Scientist: The target is a DUF4254 domain-containing protein from Nocardia, and the stretch used here may be only one domain of it. The binder is a nanobody of 114 residues, numbered straight along its chain rather than by an antibody scheme.
Target sequence: MTITTSPELVDARVPRDRVAAETTSDQHSLPDWHQLLAAFRGEIGRLPGDNLVTRWASDFASLHRVRHLNPNRSAEIDCRRRQIVILVDSWTETYVTTTSHGGSSRRSFGAAADLLAAAYVAAEYCLMAAEDASAAPVHAAWERVAELACRWNDLVAENPGRWQPSGVADQDRR
Starting binder: QVQLVETGGGLVQPGGSLRLSCTASGFTVSNYFMTWYRQAPGKQRELVAVISALDDKTNYTDSVRGRFTISRDNTKNMVYLQMNSLKPEDTAVYYCNVLLSDSWGQGTQVTVSS

This is the structural model for those sequences.
């Protein structure tokens, strides 16, 4: 994944204004990495009807920004982030995964989202420190974001959970 | 429900000045990284300026540093781009957005021509 505004990849229809998404999809499905990043940058995850994981993702990003500016509050903020990790993991146990498939390598969805938010916010502040905002001295920071985003999507793909898109027969998700 | 509307573009002579405005609704601009991008004909959009969440630090591309200033007014929920010493190569459609968004408004045209 590159740090670009690549609306050409998604802009077959670029609207003049954004229409807030109705809650039209499964409230109990995991967001993909695009939706997590949208939450980090403020585009979703702020409304009562939004998927709870996207709302918690927005909270992670906000906490990491406040932590960056207020290192003296790091213990308080880290405690709050740990609480959100527990909430995400409880939610995913309820609606997405069965824990009977766990192995020693299974990762917490909450920890993965928190780590991705931390990397995203770190990349934001690396951009502020760069000599040229258009040059990619922050390339390594965004490569880390891309790496963690891929890991998130791998977790989602390995755990399709109780929700299935209509017309998809997937016997291996049991 | 996020809306960002750009205004303030126009035709100016080289060396002139313009101030672009971005009116935001549906979110609080001080909580997020806000940007100006521009797109010249036949080119990809490029980042021009960024202002950080919360503490209002700024950064610019080298081609505009010292000439352009990004700022925000949190009481009006607006972001600005003051453009001074304009050059013909600054001719573009200018867009306001949150950092790394893939959703764009109409933008505002700036044309620098004698």
């Amino acid at each position: 994944m590159t740090i670009t505004t690549s609306p050409e990849l998604v802009d077959a229809r670029v609207p003049r204004d954004r229409v807030a998404a109705e809650t039209t999809s499964d409230q109990h499905s995991l967001p993909d990495w695009h939706q997590l990043l949208a939450a980090f940058r403020g585009e979703i995850g702020r409304l009562p009807g939004d998927n709870l994981v996207t709302r918690w993702a927005s909270d992670f990003a906000s906490l990491h920004r406040v932590r960056h500016l207020n290192p003296n509050r790091s213990a308080e903020i880290d405690c709050r982030r740990r609480q959100i990790v527990i909430l995400v993991d409880s939610w995913t146990e309820t609606y997405v995964t069965t824990t009977s498939h766990g192995g020693s390598s299974r990762r917490s969805f909450g920890a993965a989202a928190d780590l991705l938010a931390a990397a995203y916010v770190a990349a934001e502040y690396c951009l502020m420190a760069a000599e040229d905002a258009s040059a990619a001295p922050v390339h390594a920071a965004w490569e880390r974001v891309a790496e963690l985003a891929c890991r998130w999507n791998d977790l989602v793909a390995e755990n399709p959970g109780r929700w299935q898109p209509s017309g998809v027969a997937d016997q291996d998700r049991r | 429900q996020v809306q960002l509307v750009e205004t303030g573009g126009g035709l100016v002579q080289p060396g002139g000045s313009l101030r672009l405005s971005c009116t935001a609704s549906g979110f609080t601009v001080s909580n997020y990284f806000m940007t100006w991008y521009r797109q010249a004909p036949g080119k990809q959009r490029e980042l021009v300026a960024v202002i950080s969440a919360l503490d209002d630090k700024t950064n610019y591309t080298d081609s505009v540093r010292g000439r352009f200033t990004i700022s925000r007014d949190n009481t009006k929920n607006m972001v600005y781009l003051q453009m001074n010493s304009l050059k013909p190569e600054d001719t573009a459609v200018y867009y306001c957005n949150v950092l790394l968004s893939d959703s764009w408004g109409q933008g505002t045209q700036v044309t620098v021509s004698s």

Scientist: Where does the binder sit?

Colleague: Mostly on target helices, with some neighbouring loops. The site mixes a greasy area, including Leu69, Leu127 and Met128, with charged residues such as Arg41, Glu43, Arg46 and Arg65. The structures and the binding outcomes are all computed, and no experiment stands behind them. The starting design is our first baseline.

Scientist: Begin with CDR2. What consequence do p.Asp55Asn and p.Lys57Tyr together have for binding?

Colleague: Binding becomes far weaker, by prediction, so the baseline stays. In the baseline, Asp55 rests against the target's Leu69, while Lys57 only grazes Met128. The variant has no reliably modelled interface, so there are no new contacts to compare. Asn55 loses a negative charge and Tyr57 adds an aromatic ring, but the pair can't be separated.

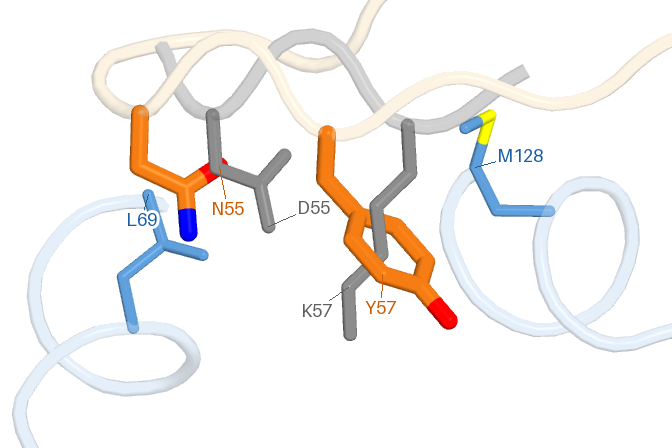
Close-up of p.Asp55Asn and p.Lys57Tyr near target residues Leu69 and Met128, with the old side chains gray, the new ones orange and the target's residues blue. Dashes in these pictures mark polar contacts in a single prediction; some don't hold up in repeat predictions, and the text doesn't count them.

Scientist: Would you expect p.Phe33Leu in CDR1, with p.Thr58Ser in CDR2, to help this binder engage the target?

Colleague: No, the pair is predicted to hinder engagement, plainly though not drastically. The baseline is kept. Phe33 contacts the target's Glu124, Tyr125 and Met128; Leu33 keeps the first and last but loses Tyr125. Residue 58 touches Met128 only lightly, before and after. The binder also shifts, and its Leu100 gains contact with the target's Val10. A likely reason is that leucine has no aromatic ring to set against Tyr125.

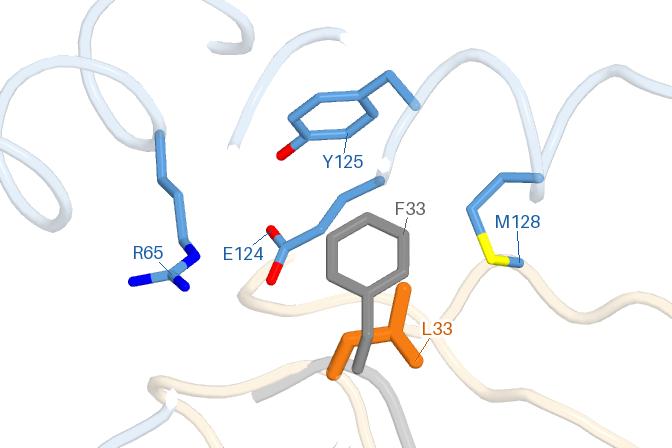
Close-up of p.Phe33Leu with target residues Arg65, Glu124, Tyr125 and Met128.

Scientist: Would you keep the p.Val50Ile variant, in CDR2, or drop it?

Colleague: Either way; predicted binding doesn't shift, so the baseline remains as it is, with Val50. Valine contacts the target's Met128, and the larger isoleucine reaches Leu127 as well, with a small shift in the pose. The extra greasy contact seems to bring no net gain by itself.

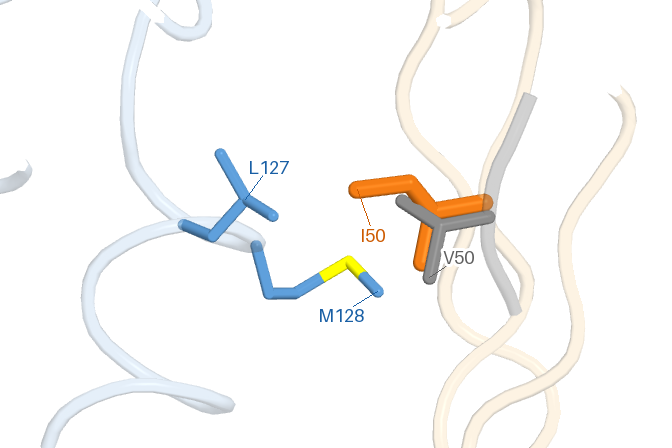
Close-up of p.Val50Ile with target residues Leu127 and Met128.

Scientist: If we swap in a variant with p.Gly26Tyr and p.Asn31His in CDR1, plus p.Val50Ile again, does the binder hold onto the target any differently?

Colleague: Yes, it is predicted to hold on better, and all three mutations enter the baseline. The contacts don't show why. Gly26 makes a backbone hydrogen bond to the target's Arg46, whereas Tyr26 only brushes that residue. Residue 31 stays at the edge of Arg65 throughout. Ile50 again reaches Leu127 and Met128. As p.Val50Ile alone changes nothing, the gain probably needs one or both of the CDR1 mutations.

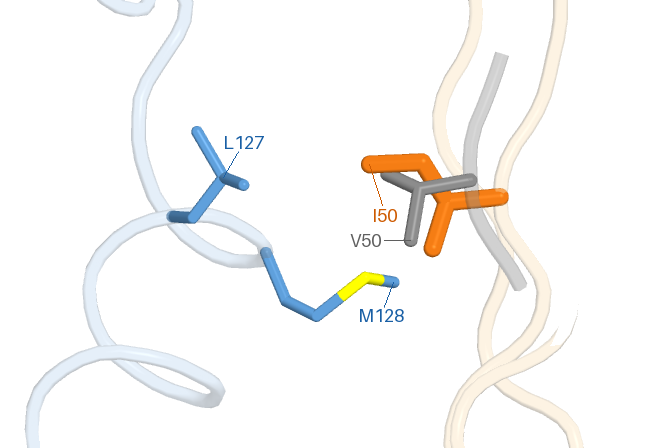
Close-up of p.Val50Ile, in the variant that also carries p.Gly26Tyr and p.Asn31His, with target residues Leu127 and Met128.

Scientist: On that new baseline, what consequence does p.Ser52Asn have for binding?

Colleague: Binding becomes far weaker in the prediction, and the baseline keeps Ser52. The serine sits against the target's Met128. With asparagine, the model can't place the binder dependably. This is a single mutation, so the loss belongs to it. Asparagine is larger and carries a polar amide, which probably suits the spot beside Met128 poorly.

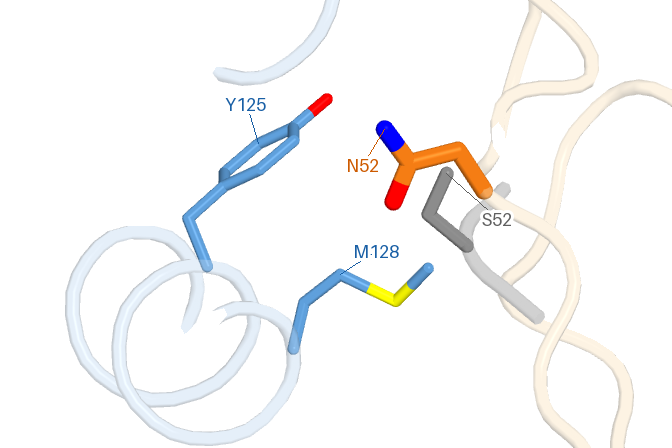
Close-up of p.Ser52Asn with target residues Tyr125 and Met128.

Scientist: Would you expect p.Leu54Ser and p.Lys57Phe in CDR2, with p.Ser103Lys in CDR3, to help engagement?

Colleague: No, they are predicted to hinder it severely, and the baseline stands. Leu54 covers the target's Arg65, Val66 and Leu69. Lys57 lies lightly at Met128, and Ser103 lightly at Glu43. No trustworthy interface emerges for the variant. Serine at 54 is small and polar, so losing greasy cover there is a plausible cause, though the three mutations aren't tested apart.

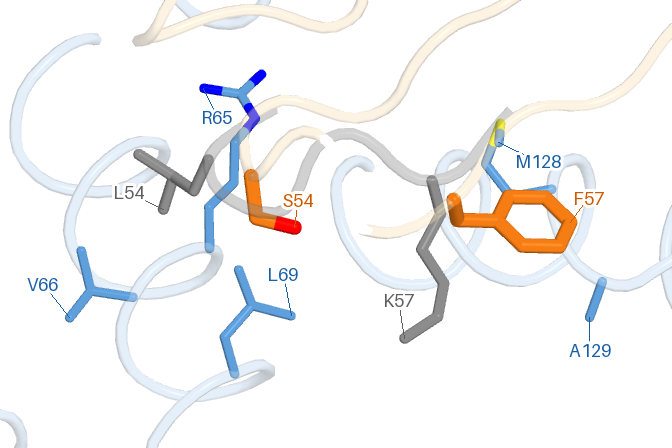
Close-up of p.Leu54Ser and p.Lys57Phe, the variant laid onto the earlier design's pose, with target residues Arg65, Val66, Leu69, Met128 and Ala129.

Scientist: Would you keep the p.Leu100Ala variant, in CDR3, or drop it?

Colleague: Keep it; binding is predicted to improve, and Ala100 joins the baseline. Leu100 lies against the target's Tyr120 and Trp142. Ala100 touches Pro7 instead, and the binder's Asp102 gains a hydrogen bond to His34. The smaller side chain may let CDR3 settle more favourably. This mutation stands alone, so the gain is its own.

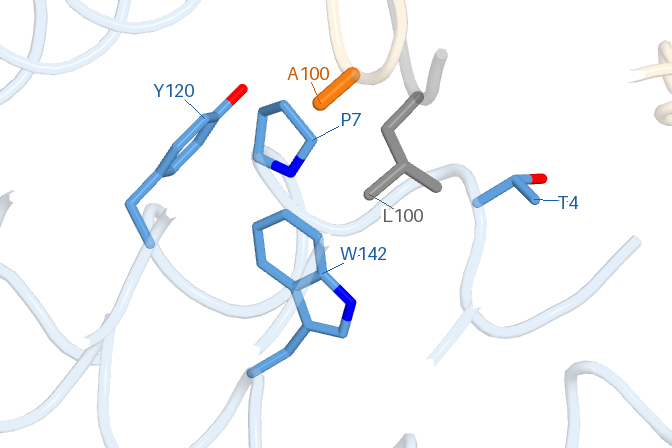
Close-up of p.Leu100Ala with target residues Thr4, Pro7, Tyr120 and Trp142.

Scientist: If we swap in p.Tyr32Arg in CDR1 and p.Ala100Gly in CDR3, does the binder hold on any differently?

Colleague: Yes, it loses much of its predicted hold, so neither mutation is carried forward. Tyr32 contacts the target's Arg41, Gly42 and Arg46. Arg32 makes side-chain hydrogen bonds to the backbone of Arg41 and Gly42, and Gly100 forms a backbone hydrogen bond to Arg41. But the pose moves, and both Ala100's contact with Pro7 and Asp102's bond to His34 disappear. A positive charge so near the target's arginines is probably unwelcome, though Gly100 may share the blame.

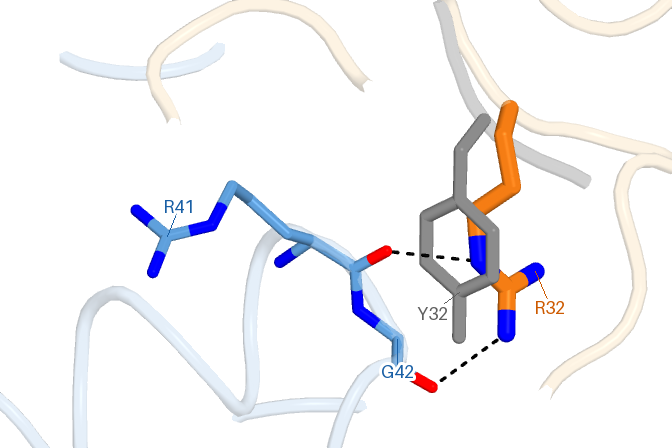
Close-up of p.Tyr32Arg, the old binder laid onto the new pose, with target residues Arg41 and Gly42.

Scientist: What consequence does the trio p.Tyr26Phe, p.Ala53Val and p.Leu54Ile have?

Colleague: Binding becomes far weaker, again by prediction, and the baseline is unchanged. There, Tyr26 makes a backbone hydrogen bond to the target's Arg46, Ala53 lies lightly near Arg65, Leu69 and Tyr125, and Leu54 covers Arg65, Val66 and Leu69. The variant's interface can't be read with confidence. All three replacements are greasy, so polarity hardly explains the drop. Extra bulk at 53 may contribute, but nothing isolates it.

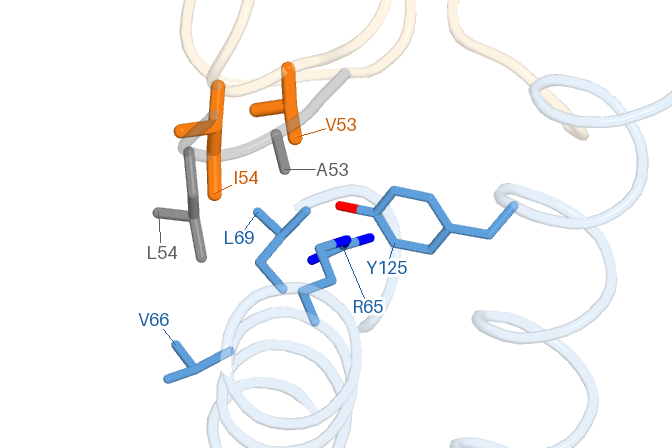
Close-up of p.Ala53Val and p.Leu54Ile with target residues Arg65, Val66, Leu69 and Tyr125.

Scientist: Would you expect p.Leu54Val with p.Asp55Gln to help?

Colleague: No, the pair should hinder engagement badly, according to the model. The baseline keeps Leu54 on the target's Arg65, Val66 and Leu69, and Asp55 beside Leu69. Neither replacement gets a position firm enough to interpret. Valine is smaller than leucine and may cover less of that greasy surface, but the change at 55 could matter as much.

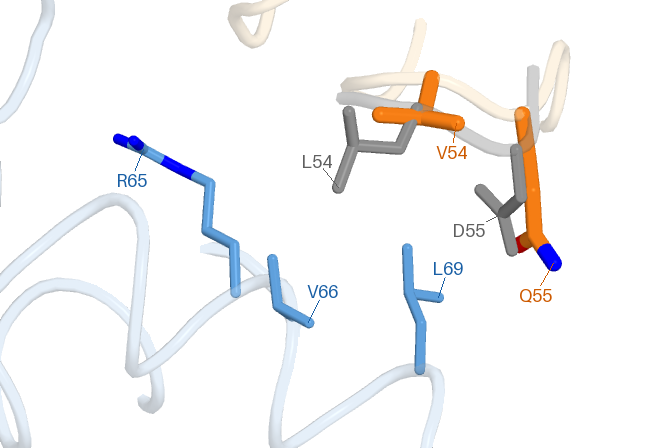
Close-up of p.Leu54Val and p.Asp55Gln with target residues Arg65, Val66 and Leu69.

Scientist: Would you keep or drop a variant with p.Phe33Ile, p.Asp55Glu and p.Ala100Met, one mutation in each CDR?

Colleague: Drop it; predicted binding suffers heavily, and the baseline holds. Phe33 contacts the target's Glu124, Tyr125 and Met128, Asp55 contacts Leu69, and Ala100 contacts Pro7. The replacements have no settled contacts. Isoleucine, like leucine before it, lacks a ring to offer Tyr125, which may be part of the problem. Glu55 keeps the negative charge, so charge loss can't be the cause there.

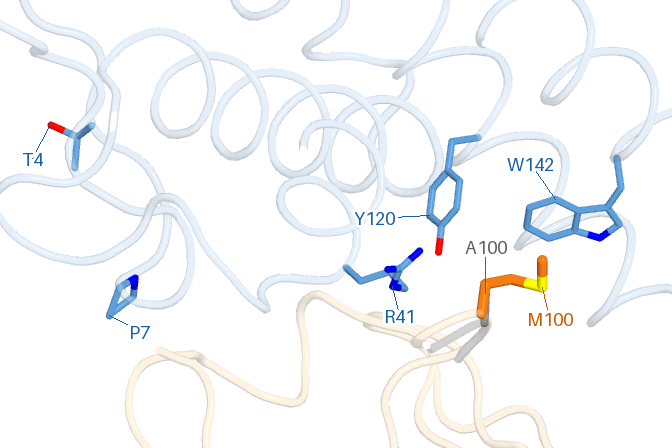
Close-up of p.Ala100Met with target residues Thr4, Pro7, Arg41, Tyr120 and Trp142.

Scientist: If we swap in p.Tyr32Gly in CDR1 and p.Ile50Leu in CDR2, is the hold any different?

Colleague: Yes, the predicted hold is better, and both mutations join the baseline. Gly32 gives up most of Tyr32's contact with the target's Arg41, Gly42 and Arg46. Leu50 contacts Leu127 and Met128. The pose shifts, bringing the binder's Phe27 onto Glu43, while Ser101 loses its hydrogen bond to Glu43 and Asp102 its bond to His34. Removing the bulk at 32 may allow a better overall fit, but the two mutations come as a pair and can't be credited separately.

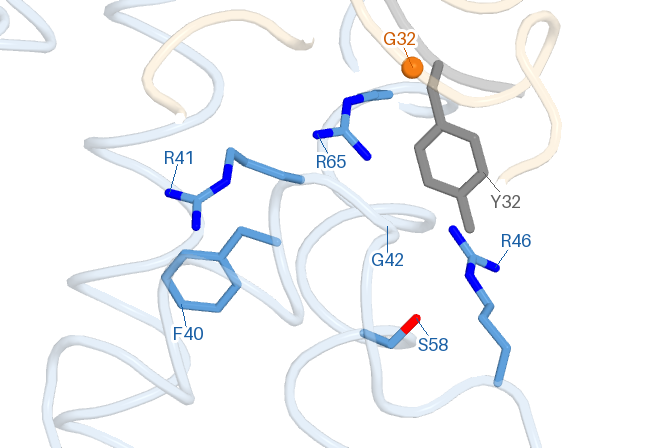
Close-up of p.Tyr32Gly with target residues Phe40, Arg41, Gly42, Arg46, Ser58 and Arg65.

Scientist: What consequence do p.Leu50Ile, p.Ala53Ile and p.Leu99Ile have together?

Colleague: Binding becomes far weaker in the prediction, so the baseline keeps all three original residues. Leu50 lies on the target's Leu127 and Met128, Ala53 skims Arg65 and Tyr125, and Leu99 contacts Glu124 and Leu127 while its backbone hydrogen-bonds to Tyr120. The variant offers no dependable view of what replaces them. Ile50 serves well in an earlier baseline, so suspicion falls more on 53 and 99, without proof.

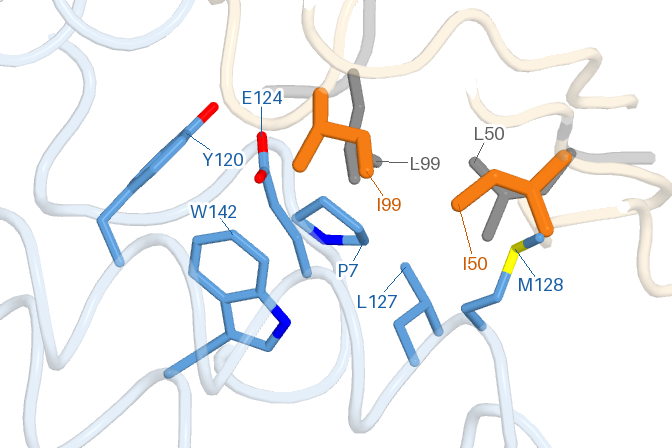
Close-up of p.Leu50Ile and p.Leu99Ile with target residues Pro7, Tyr120, Glu124, Leu127, Met128 and Trp142.

Scientist: Would you expect p.Phe27His and p.His31Gln in CDR1, with p.Ala53Glu in CDR2, to help?

Colleague: No, the prediction is a large loss, and the baseline stays put. Phe27 gives up the target's Gly42 and Glu43, and neither His27 nor Glu53 finds a lasting contact. Gln31 does gain hydrogen bonds, one to Ser62 and one from its backbone to Arg65, and Leu54 gains contact with Arg65. Yet Ser52 leaves Met128 and Asp55 leaves Leu69 as the pose shifts. The new polar contacts probably don't repay the lost ones.

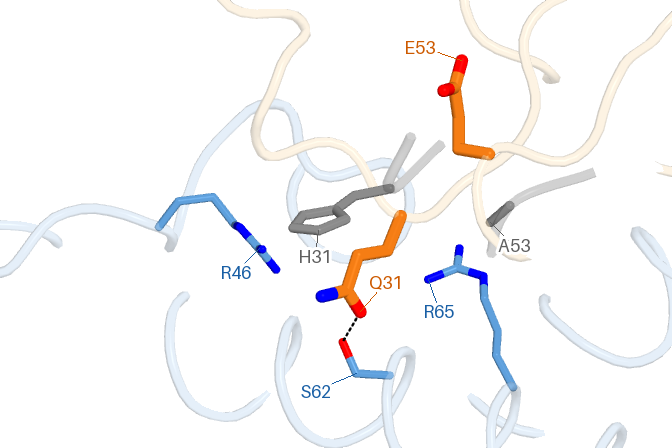
Close-up of p.His31Gln and p.Ala53Glu with target residues Arg46, Ser62 and Arg65.

Scientist: Would you keep p.Asp55Pro with p.Lys57Arg, or drop the variant?

Colleague: Drop it; binding is expected to fall sharply, and the baseline is retained. Asp55 sits on the target's Leu69, and Lys57 now has a proper contact with Met128. Once both change, the model gives no clear interface. Arg57 keeps the positive charge, so charge doesn't explain any harm from that side. The contacts don't settle which mutation is responsible.

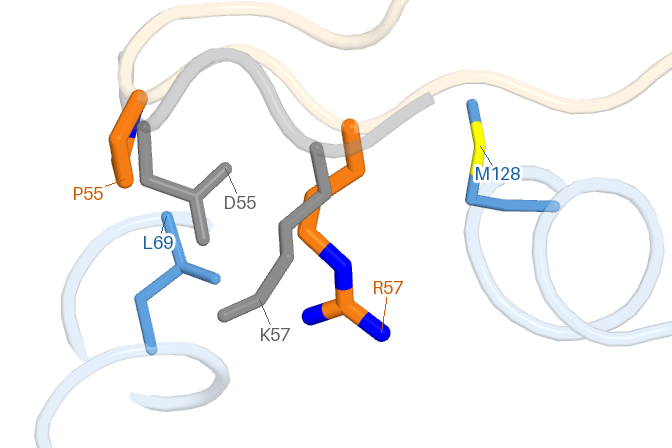
Close-up of p.Asp55Pro and p.Lys57Arg with target residues Leu69 and Met128.

Scientist: If we swap in p.Asn59Glu alone, at the end of CDR2, does the binder hold on differently?

Colleague: Yes, it loses its hold by a wide margin in the prediction, so Asn59 stays in the baseline. Its side chain hydrogen-bonds to the backbone of the target's Leu127, Met128 and Ala130, and it also touches Met128. No convincing arrangement replaces this. Glutamate is longer and negatively charged, so it probably can't take over the neutral asparagine's role. Here the single mutation carries the whole effect.

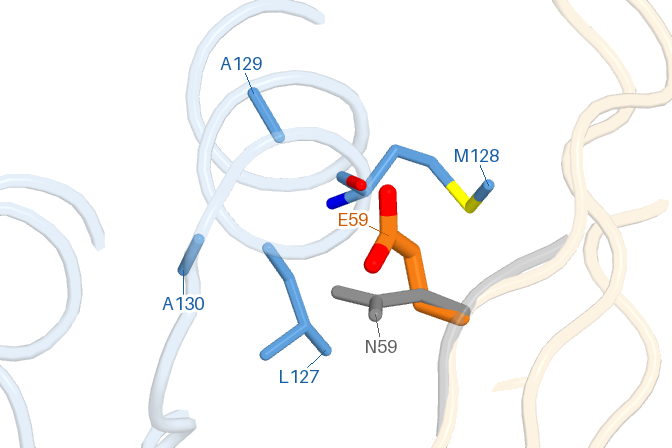
Close-up of p.Asn59Glu, the variant laid onto the earlier design's pose, with target residues Leu127, Met128, Ala129 and Ala130.

Scientist: What consequence do p.Ala53Gln, p.Thr58Met and p.Ser101Trp have?

Colleague: Binding becomes far weaker, as modelled, and none of them is adopted. Ala53 and Thr58 touch the target only lightly, at Arg65 and Tyr125 and at Met128 respectively, while Ser101 rests against Arg41. The variant's own contacts remain unresolved. All three side chains grow, tryptophan most of all, so crowding is a reasonable suspicion, but no one position can be singled out.

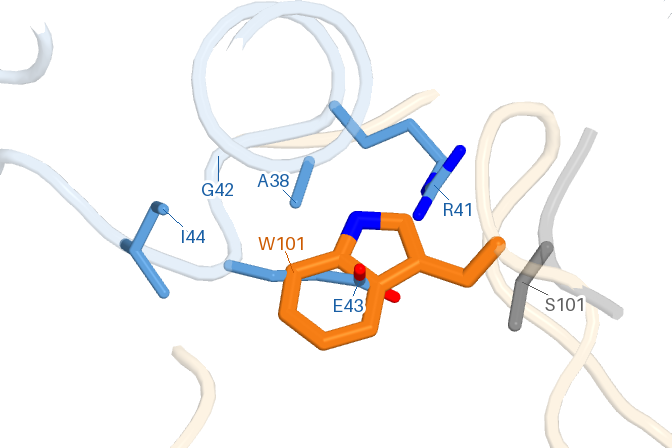
Close-up of p.Ser101Trp, the variant laid onto the earlier design's pose, with target residues Ala38, Arg41, Gly42, Glu43 and Ile44.

Scientist: Would you expect p.Lys57Arg with p.Asn59Phe to help the binder engage?

Colleague: No, it should hinder engagement strongly, the model says, and the baseline survives. Lys57 contacts the target's Met128, and Asn59 holds the backbone of Leu127, Met128 and Ala130. The variant yields no interface worth interpreting. Phenylalanine's side chain can't form those hydrogen bonds, a likely cause given what p.Asn59Glu does alone, though Arg57 may add to the harm.

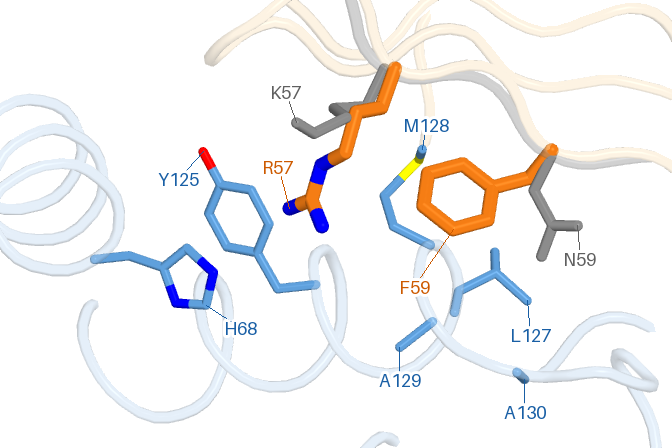
Close-up of p.Lys57Arg and p.Asn59Phe, the variant laid onto the earlier design's pose, with target residues His68, Tyr125, Leu127, Met128, Ala129 and Ala130.

Scientist: So which design comes out on top?

Colleague: The last baseline, the one from the p.Tyr32Gly and p.Ile50Leu variant. It differs from the start by p.Gly26Tyr, p.Asn31His, p.Tyr32Gly, p.Val50Leu and p.Leu100Ala, and its predicted binding is far better than the starting design's.
Final binder: QVQLVETGGGLVQPGGSLRLSCTASYFTVSHGFMTWYRQAPGKQRELVALISALDDKTNYTDSVRGRFTISRDNTKNMVYLQMNSLKPEDTAVYYCNVLASDSWGQGTQVTVSS

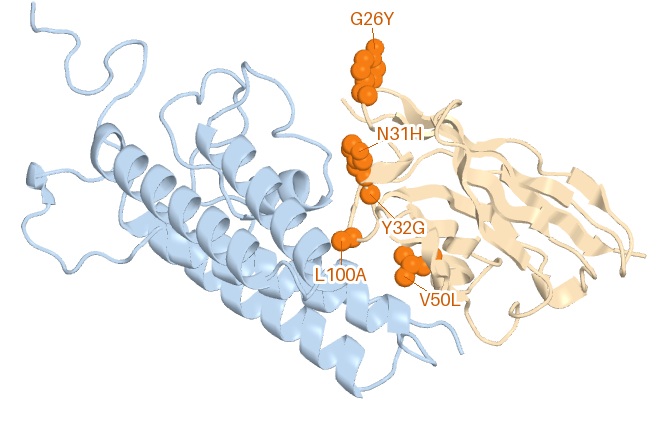
The whole final complex, target pale blue and binder pale orange, with the side chains that differ from the start shown as orange spheres.

Scientist: What does this target want from a binder?

Colleague: The predictions favor a close-fitting CDR2 above all. Asn59 is the clearest requirement: its side chain holds the target's backbone at Leu127, Met128 and Ala130, and glutamate alone undoes the binding. Ser52, small and beside Met128, is the other position where one mutation is enough to do so. Position 50 wants a greasy side chain for Leu127 and Met128; valine and isoleucine score alike there, and leucine sits in the best design.

Scientist: And the rest of CDR2?

Colleague: Keep Leu54 and Asp55 by Leu69, Lys57 on Met128, and a small alanine at 53. Every change tried at these four positions comes with a large predicted loss, but always in company, so that advice is cautious.

Scientist: And the other loops?

Colleague: In CDR1, an aromatic Phe33 looks right for Tyr125, and Phe27 for the surface at Gly42 and Glu43, though neither is tested alone. Glycine is accepted at 32, while arginine, facing Arg41 and Arg46, looks risky. Tyr26 and His31 come with a gain that their contacts don't explain. In CDR3, alanine at 100 is better than leucine, and the variants with glycine or methionine there do badly alongside other changes. Leu99, against Glu124 and Leu127, and a small Ser101 by Arg41 also seem worth keeping. So avoid added bulk where the fit is tight, avoid extra positive charge near the arginines, and don't trade Asn59's hydrogen bonds for charge or grease.